Nanobody edits at a site on a transglycosylase SLT domain

The target was a transglycosylase SLT domain-containing protein from Enterobacteriaceae, and the sequence used may represent only one domain of it. The binder was a 119-residue nanobody (VHH), numbered here sequentially along the chain rather than by an antibody scheme.

Target sequence: YVVEPSLILAIMQIESSFNPYAVSSSDALGLMQIMPATAGRDVFRMQGKSGQPSRSYLFDPANNIDVGTAYISKLQN

Starting nanobody: QVQLVESGGGLVQPGGSLRLSCAASGSTSNIIAMGWYRQAPGEQRESVASMLIGLPPYYADSVKGRFTISRDNAKNTVALQMNSLKPEDTAVYYCHAIVLIDGRYRFYWGQGTQVTVSS

The site combined a largely hydrophobic helical surface with neighbouring loops. The target's helices supplied P5, S6, I8, L9, A10, M12 and Q13, together with P61, A62, I65, D66 and T69, while its loops supplied Y1, V3, E4, S17, F18, P20, Y21 and L31. In the starting design, CDR1 and CDR2 of the binder gathered around target L9, CDR3 covered the area around I65, and framework residues met the loop from F18 to Y21. All structures and outcomes below are computed predictions, not laboratory measurements. Each candidate carried one edit and was compared with the working design, meaning the best design up to that point.

With L55F, in CDR2, the predicted association of the binder with the target deteriorated sharply. The leucine had rested against L9 and A10 of the target, whereas the phenylalanine candidate could not be placed reliably. A rigid ring may fit this stretch of helix less well than a branched aliphatic side chain does. The starting sequence remained the working design.

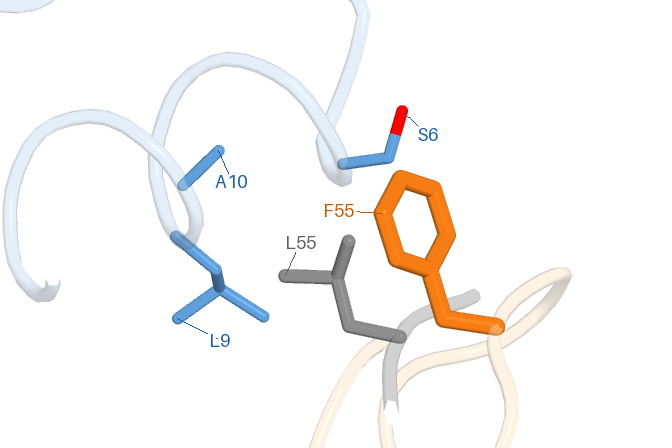
The L55F edit beside target S6, L9 and A10, with the old side chain in gray, the new one in orange and target residues in blue. Here and below, any dashes link polar atoms that lie close in one sampled model; the description keeps to bonds found in a majority of the models.

Modelling placed I32A, in CDR1, above the working design. The isoleucine had lain against target P5 and L9, and the alanine only grazed them. Meanwhile, binder I53 and Y105 both gained contact with P5. The smaller side chain may have let these residues settle onto the start of the helix, which would outweigh its own reduced contact. I32A was carried forward into all later candidates.

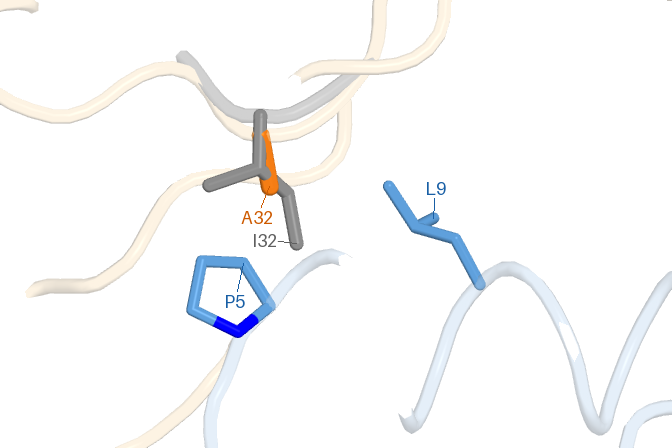
The I32A edit with target P5 and L9.

For Y105W, in CDR3, predicted affinity was severely compromised. The tyrosine had formed a hydrogen bond to the backbone of target V3 and lay among P5, I8, I65 and T69. No dependable binding mode emerged with tryptophan. Its larger double ring may be hard to accommodate where the two helices meet, and the tyrosine was retained.

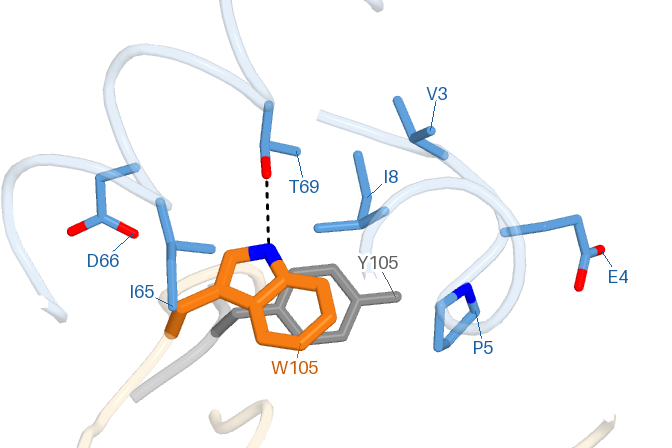
The Y105W edit with target V3, E4, P5, I8, I65, D66 and T69.

The edit G54L, in CDR2, greatly loosened the binder's predicted grip. The glycine had made only glancing contact with target S6, and the leucine candidate had no well-defined position on the target. So slight a contact does not explain the result. Glycine can adopt backbone angles that are unfavorable for other residues, so the loop may have needed it, or there may have been no room for a side chain. The edit was dropped.

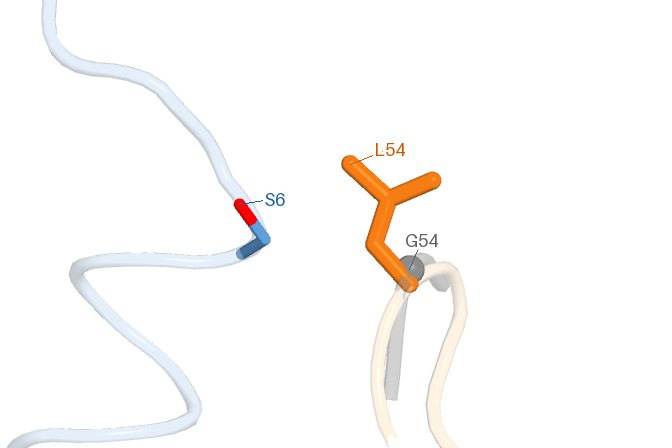
The G54L edit with target S6.

With L52F, also in CDR2, the modelled association became much weaker. The phenylalanine touched the same target residues as the leucine, L9 and F18. Elsewhere, however, binder A33 lost its contact with L9 and binder Y58 lost its contact with Q13. The bulkier ring probably preserved its own contacts by holding its neighbours away from the helix. The working design kept the leucine.

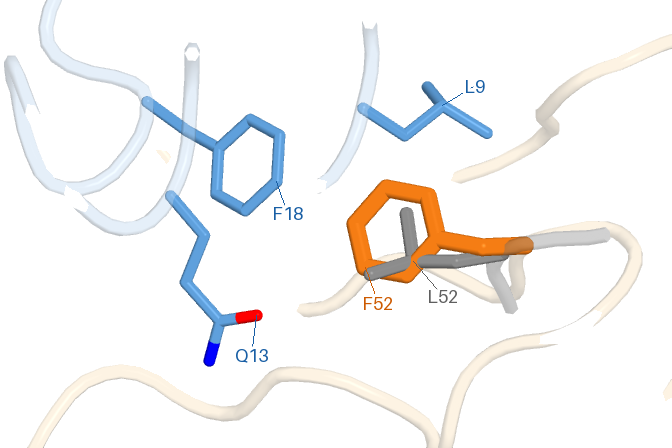
The L52F edit with target L9, Q13 and F18.

The prediction for R104L, in CDR3, fell far below that for the working design. The arginine had formed a salt bridge with target D66 and leaned against Y1. Leucine has no charge with which to pair an aspartate, and the candidate's placement was uncertain. Loss of the ion pair was the likely cause, and the edit was not adopted.

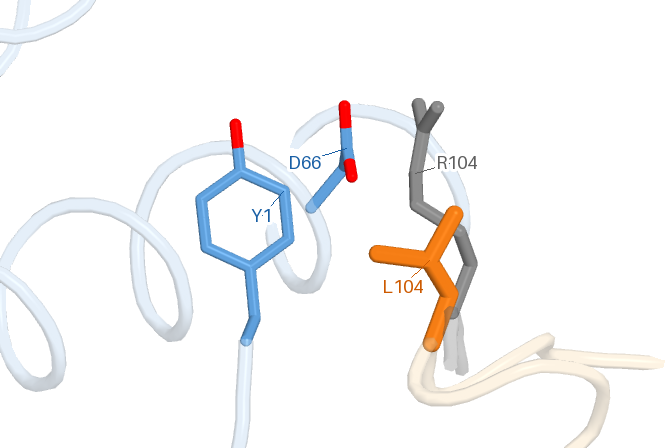
The R104L edit with target Y1 and D66.

Expected affinity dropped steeply with I98S, another CDR3 edit. The isoleucine had bridged target M12 and I65, two nonpolar residues on different helices, and the serine candidate yielded no trustworthy complex. A short, polar side chain would presumably leave this hydrophobic patch poorly covered and put a hydroxyl where it has few partners. The isoleucine stayed.

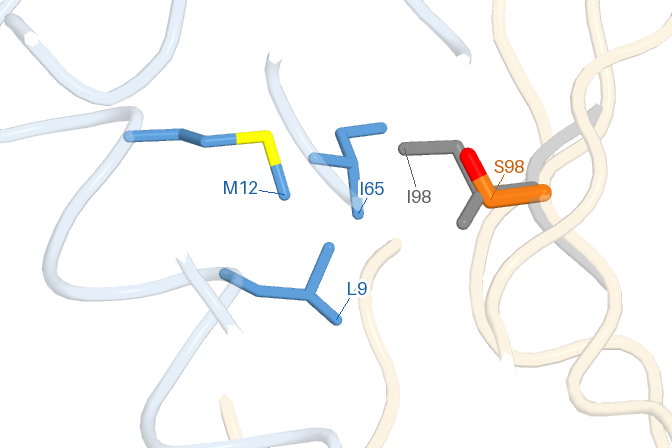
The I98S variant laid onto the earlier design's pose, with target L9, M12 and I65.

Changing CDR3 by F107L left the binder with a far looser predicted hold. The phenylalanine had spread across target L31, P61, A62 and I65, while the leucine candidate could not be positioned with confidence. Because both side chains are hydrophobic, the reach and flat face of the ring probably mattered beyond its nonpolar character. The edit was discarded.

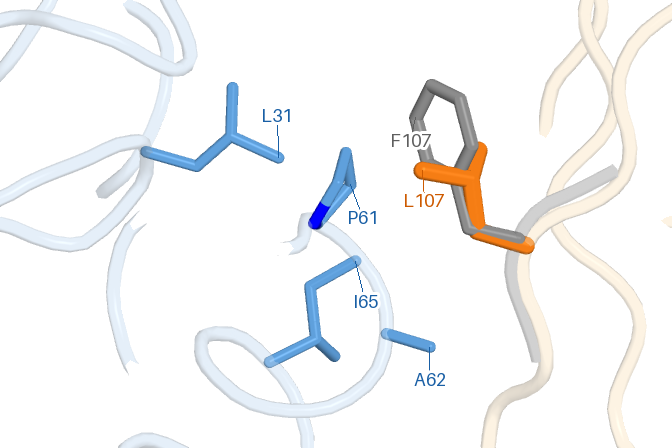
The F107L variant laid onto the earlier design's pose, with target L31, P61, A62 and I65.

With Y105F, the computed association worsened markedly. The edit removed only the hydroxyl, the group able to bond from this side chain to the backbone of target V3, and left a ring that could in principle still meet P5, I8, I65 and T69. Even so, no reliable arrangement was found. The ring may suit this pocket only when a polar tip anchors it, which would not mean that every side chain here needs such a bond. The working design was unchanged.

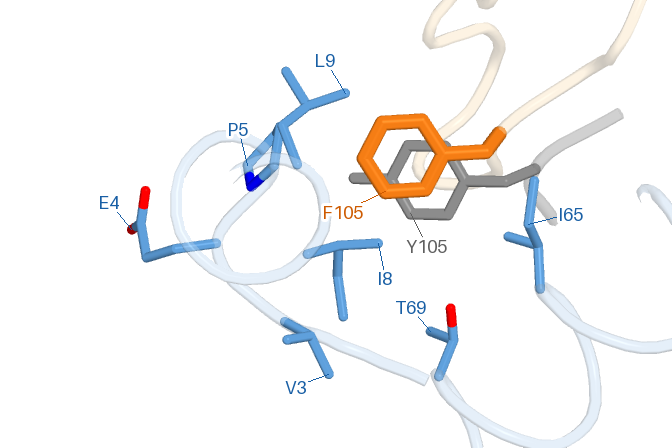
The Y105F edit with target V3, E4, P5, I8, L9, I65 and T69.

Modelling put R104P far beneath the working design. Proline, like leucine, could not reproduce the arginine's salt bridge to target D66, and the complex was again poorly defined. Proline also restricts the backbone and might have distorted CDR3, but the missing positive charge was common to both edits and offered the simpler explanation. The arginine was kept.

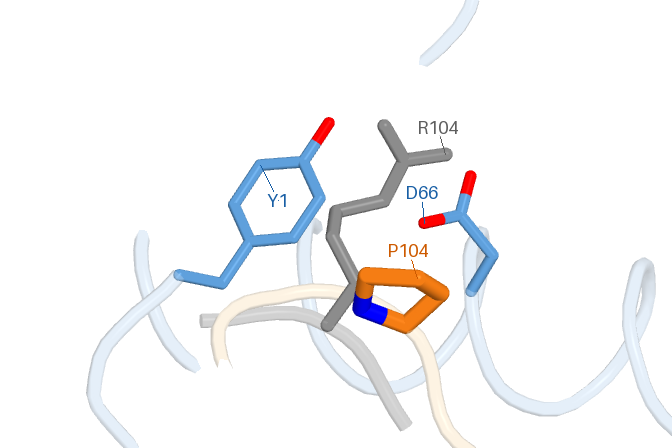
The R104P edit with target Y1 and D66.

Predicted affinity for L52P was heavily reduced. The leucine had lain against target L9 and F18, and with proline the binder had no settled placement. Proline lacks a backbone amide hydrogen and tolerates few backbone angles, so it may have disturbed the shape of CDR2, which also presents I53, L55 and Y58 to the target. It was not carried forward.

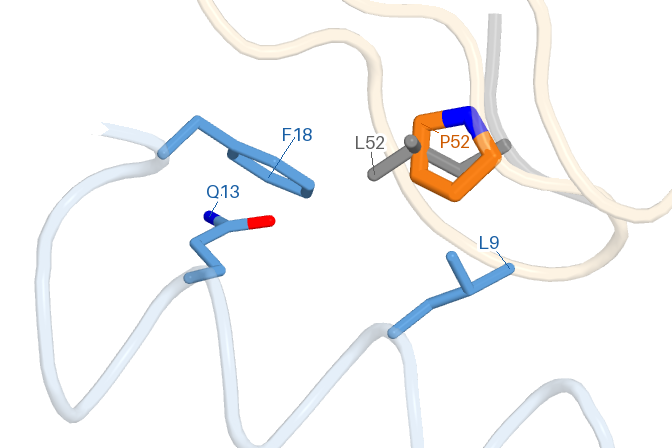
The L52P edit with target L9, Q13 and F18.

The edit L52N tightened the binder's predicted grip. The asparagine kept the contact with target L9 but gave up the one with F18, so the contacts alone do not explain the gain. Taken with the phenylalanine and proline results, it suggested that this position prefers a compact side chain that leaves the backbone unconstrained, and that hydrophobicity is not required. The working design now carried both I32A and L52N.

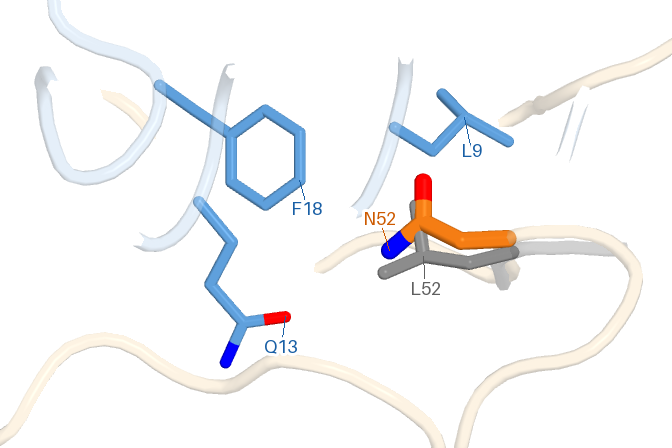
The L52N edit with target L9, Q13 and F18.

With F107V, the predicted association declined substantially. The valine still touched target P61 and A62 but no longer reached L31 or I65, and binder R104 lost its contact with Y1. Together with the leucine result, this suggested that smaller aliphatic residues cannot span the patch that the aromatic ring covers. The phenylalanine remained in the working design.

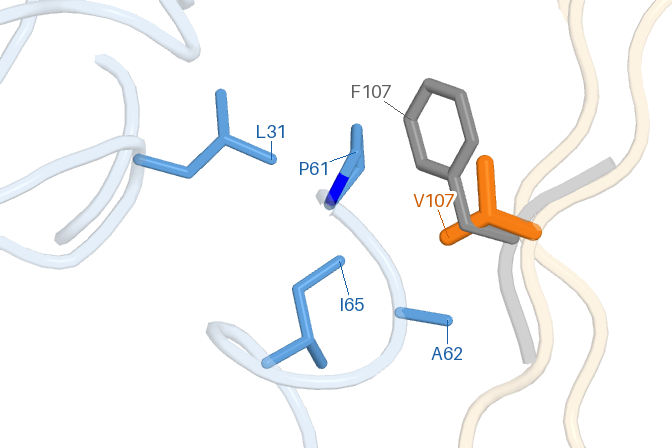
The F107V edit with target L31, P61, A62 and I65.

The model ranked L55T far below the working design. The leucine's contacts with target L9 and A10 disappeared, and the threonine merely brushed S6. Threonine is shorter and more polar, and it apparently could not cover this part of the helix. Since the larger phenylalanine had also fared badly, the position seemed to need a nonpolar side chain close to leucine in size and shape. The edit was set aside.

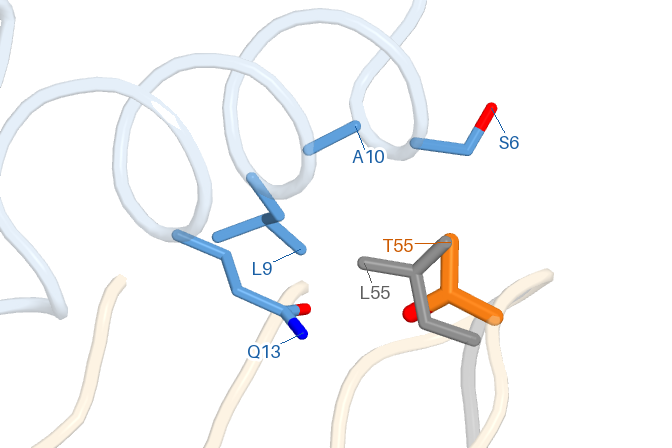
The L55T edit with target S6, L9, A10 and Q13.

For R104K, expected affinity was essentially unaltered. The lysine preserved the salt bridge to target D66, although it did not keep the arginine's contact with Y1. Set against the leucine and proline candidates, this pointed to the positive charge as the important feature and to the Y1 contact as dispensable. With no gain predicted, the working design kept its arginine.

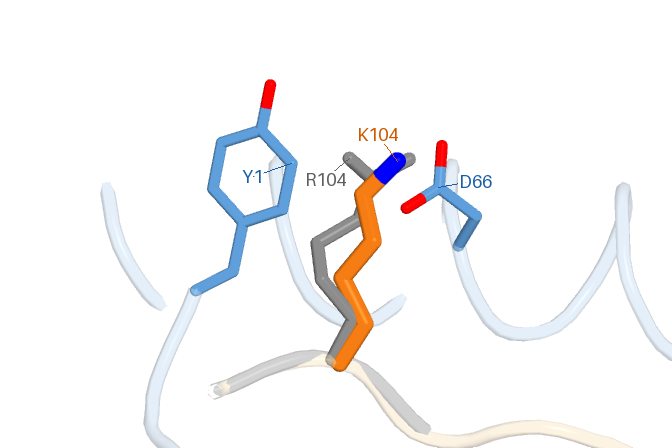
The R104K edit with target Y1 and D66.

Altering CDR3 by G103F left the modelled grip about as it was. Both glycine and phenylalanine formed a hydrogen bond from their own backbone to that of target Y1, and the ring added no new contact. An interaction made through the main chain can survive a change of side chain, which probably explains the tolerance. The glycine was retained.

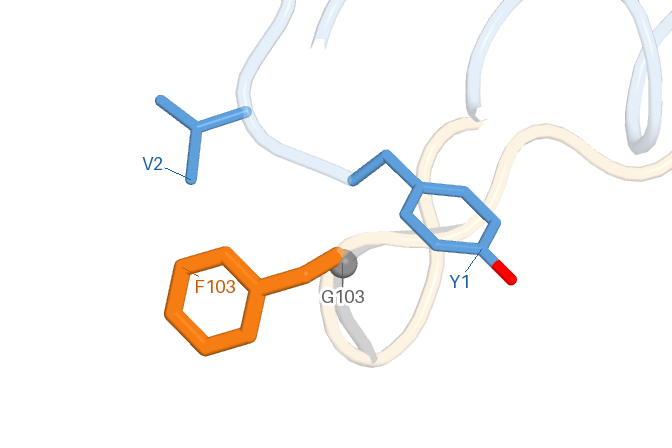
The G103F edit with target Y1 and V2.

With Y105L, the predicted association held roughly steady. The leucine kept contact with target P5, I8 and I65 but lost T69 and the hydrogen bond to V3. Elsewhere, binder N52 gained contact with F18 and binder I53 lost contact with P5. The hydrogen bond was therefore not essential in the model. A smaller, more flexible side chain may adapt to the pocket in a way that phenylalanine and tryptophan cannot, although the contacts do not fully explain the difference. The tyrosine was kept.

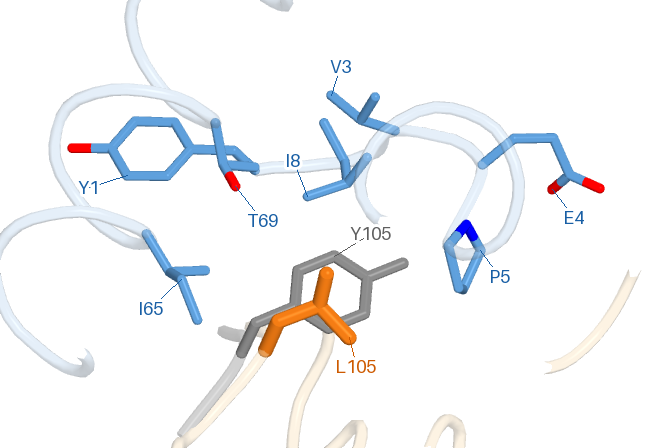
The Y105L edit with target Y1, V3, E4, P5, I8, I65 and T69.

The best design overall carried I32A and L52N. It was predicted to bind far better than the starting nanobody, and its interface was modelled with confidence.

Final nanobody: QVQLVESGGGLVQPGGSLRLSCAASGSTSNIAAMGWYRQAPGEQRESVASMNIGLPPYYADSVKGRFTISRDNAKNTVALQMNSLKPEDTAVYYCHAIVLIDGRYRFYWGQGTQVTVSS

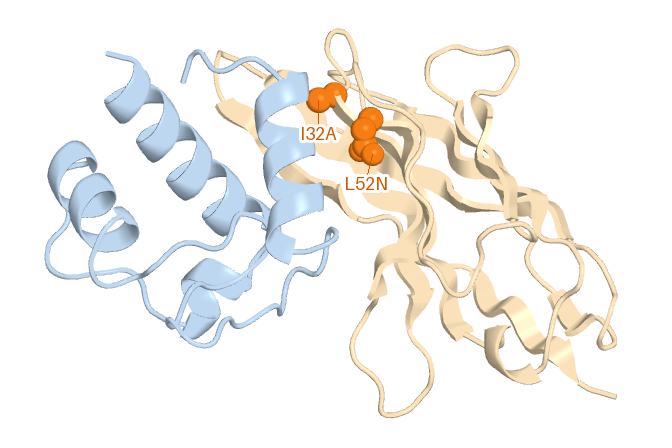
The whole final complex, with the target in pale blue, the binder in pale orange and the side chains that differ from the start as orange spheres.

At this site, the predictions favor close nonpolar coverage of the two helices, supported by a charge pair. In CDR3, that means a hydrophobic residue such as isoleucine at binder position 98 against target M12 and I65, and phenylalanine at 107 across L31, P61, A62 and I65. Position 104 calls for arginine or lysine opposite target D66. At 105, tyrosine or leucine suits the pocket formed by target P5, I8 and I65, while position 103 bonds through its backbone and accepted both glycine and phenylalanine.

Around target P5, L9 and A10, the predictions favor alanine at binder position 32, asparagine at 52, glycine at 54 and leucine at 55. Binder Y37, Q44, S47 and Y58 covered the target loop from S17 to Y21 in the final model, but they were never varied and their importance is untested. The changes to avoid, by these predictions, are added bulk at 52, 54 or 55, proline at 52, smaller side chains at 55, 98 or 107, loss of the positive charge at 104, and phenylalanine or tryptophan at 105.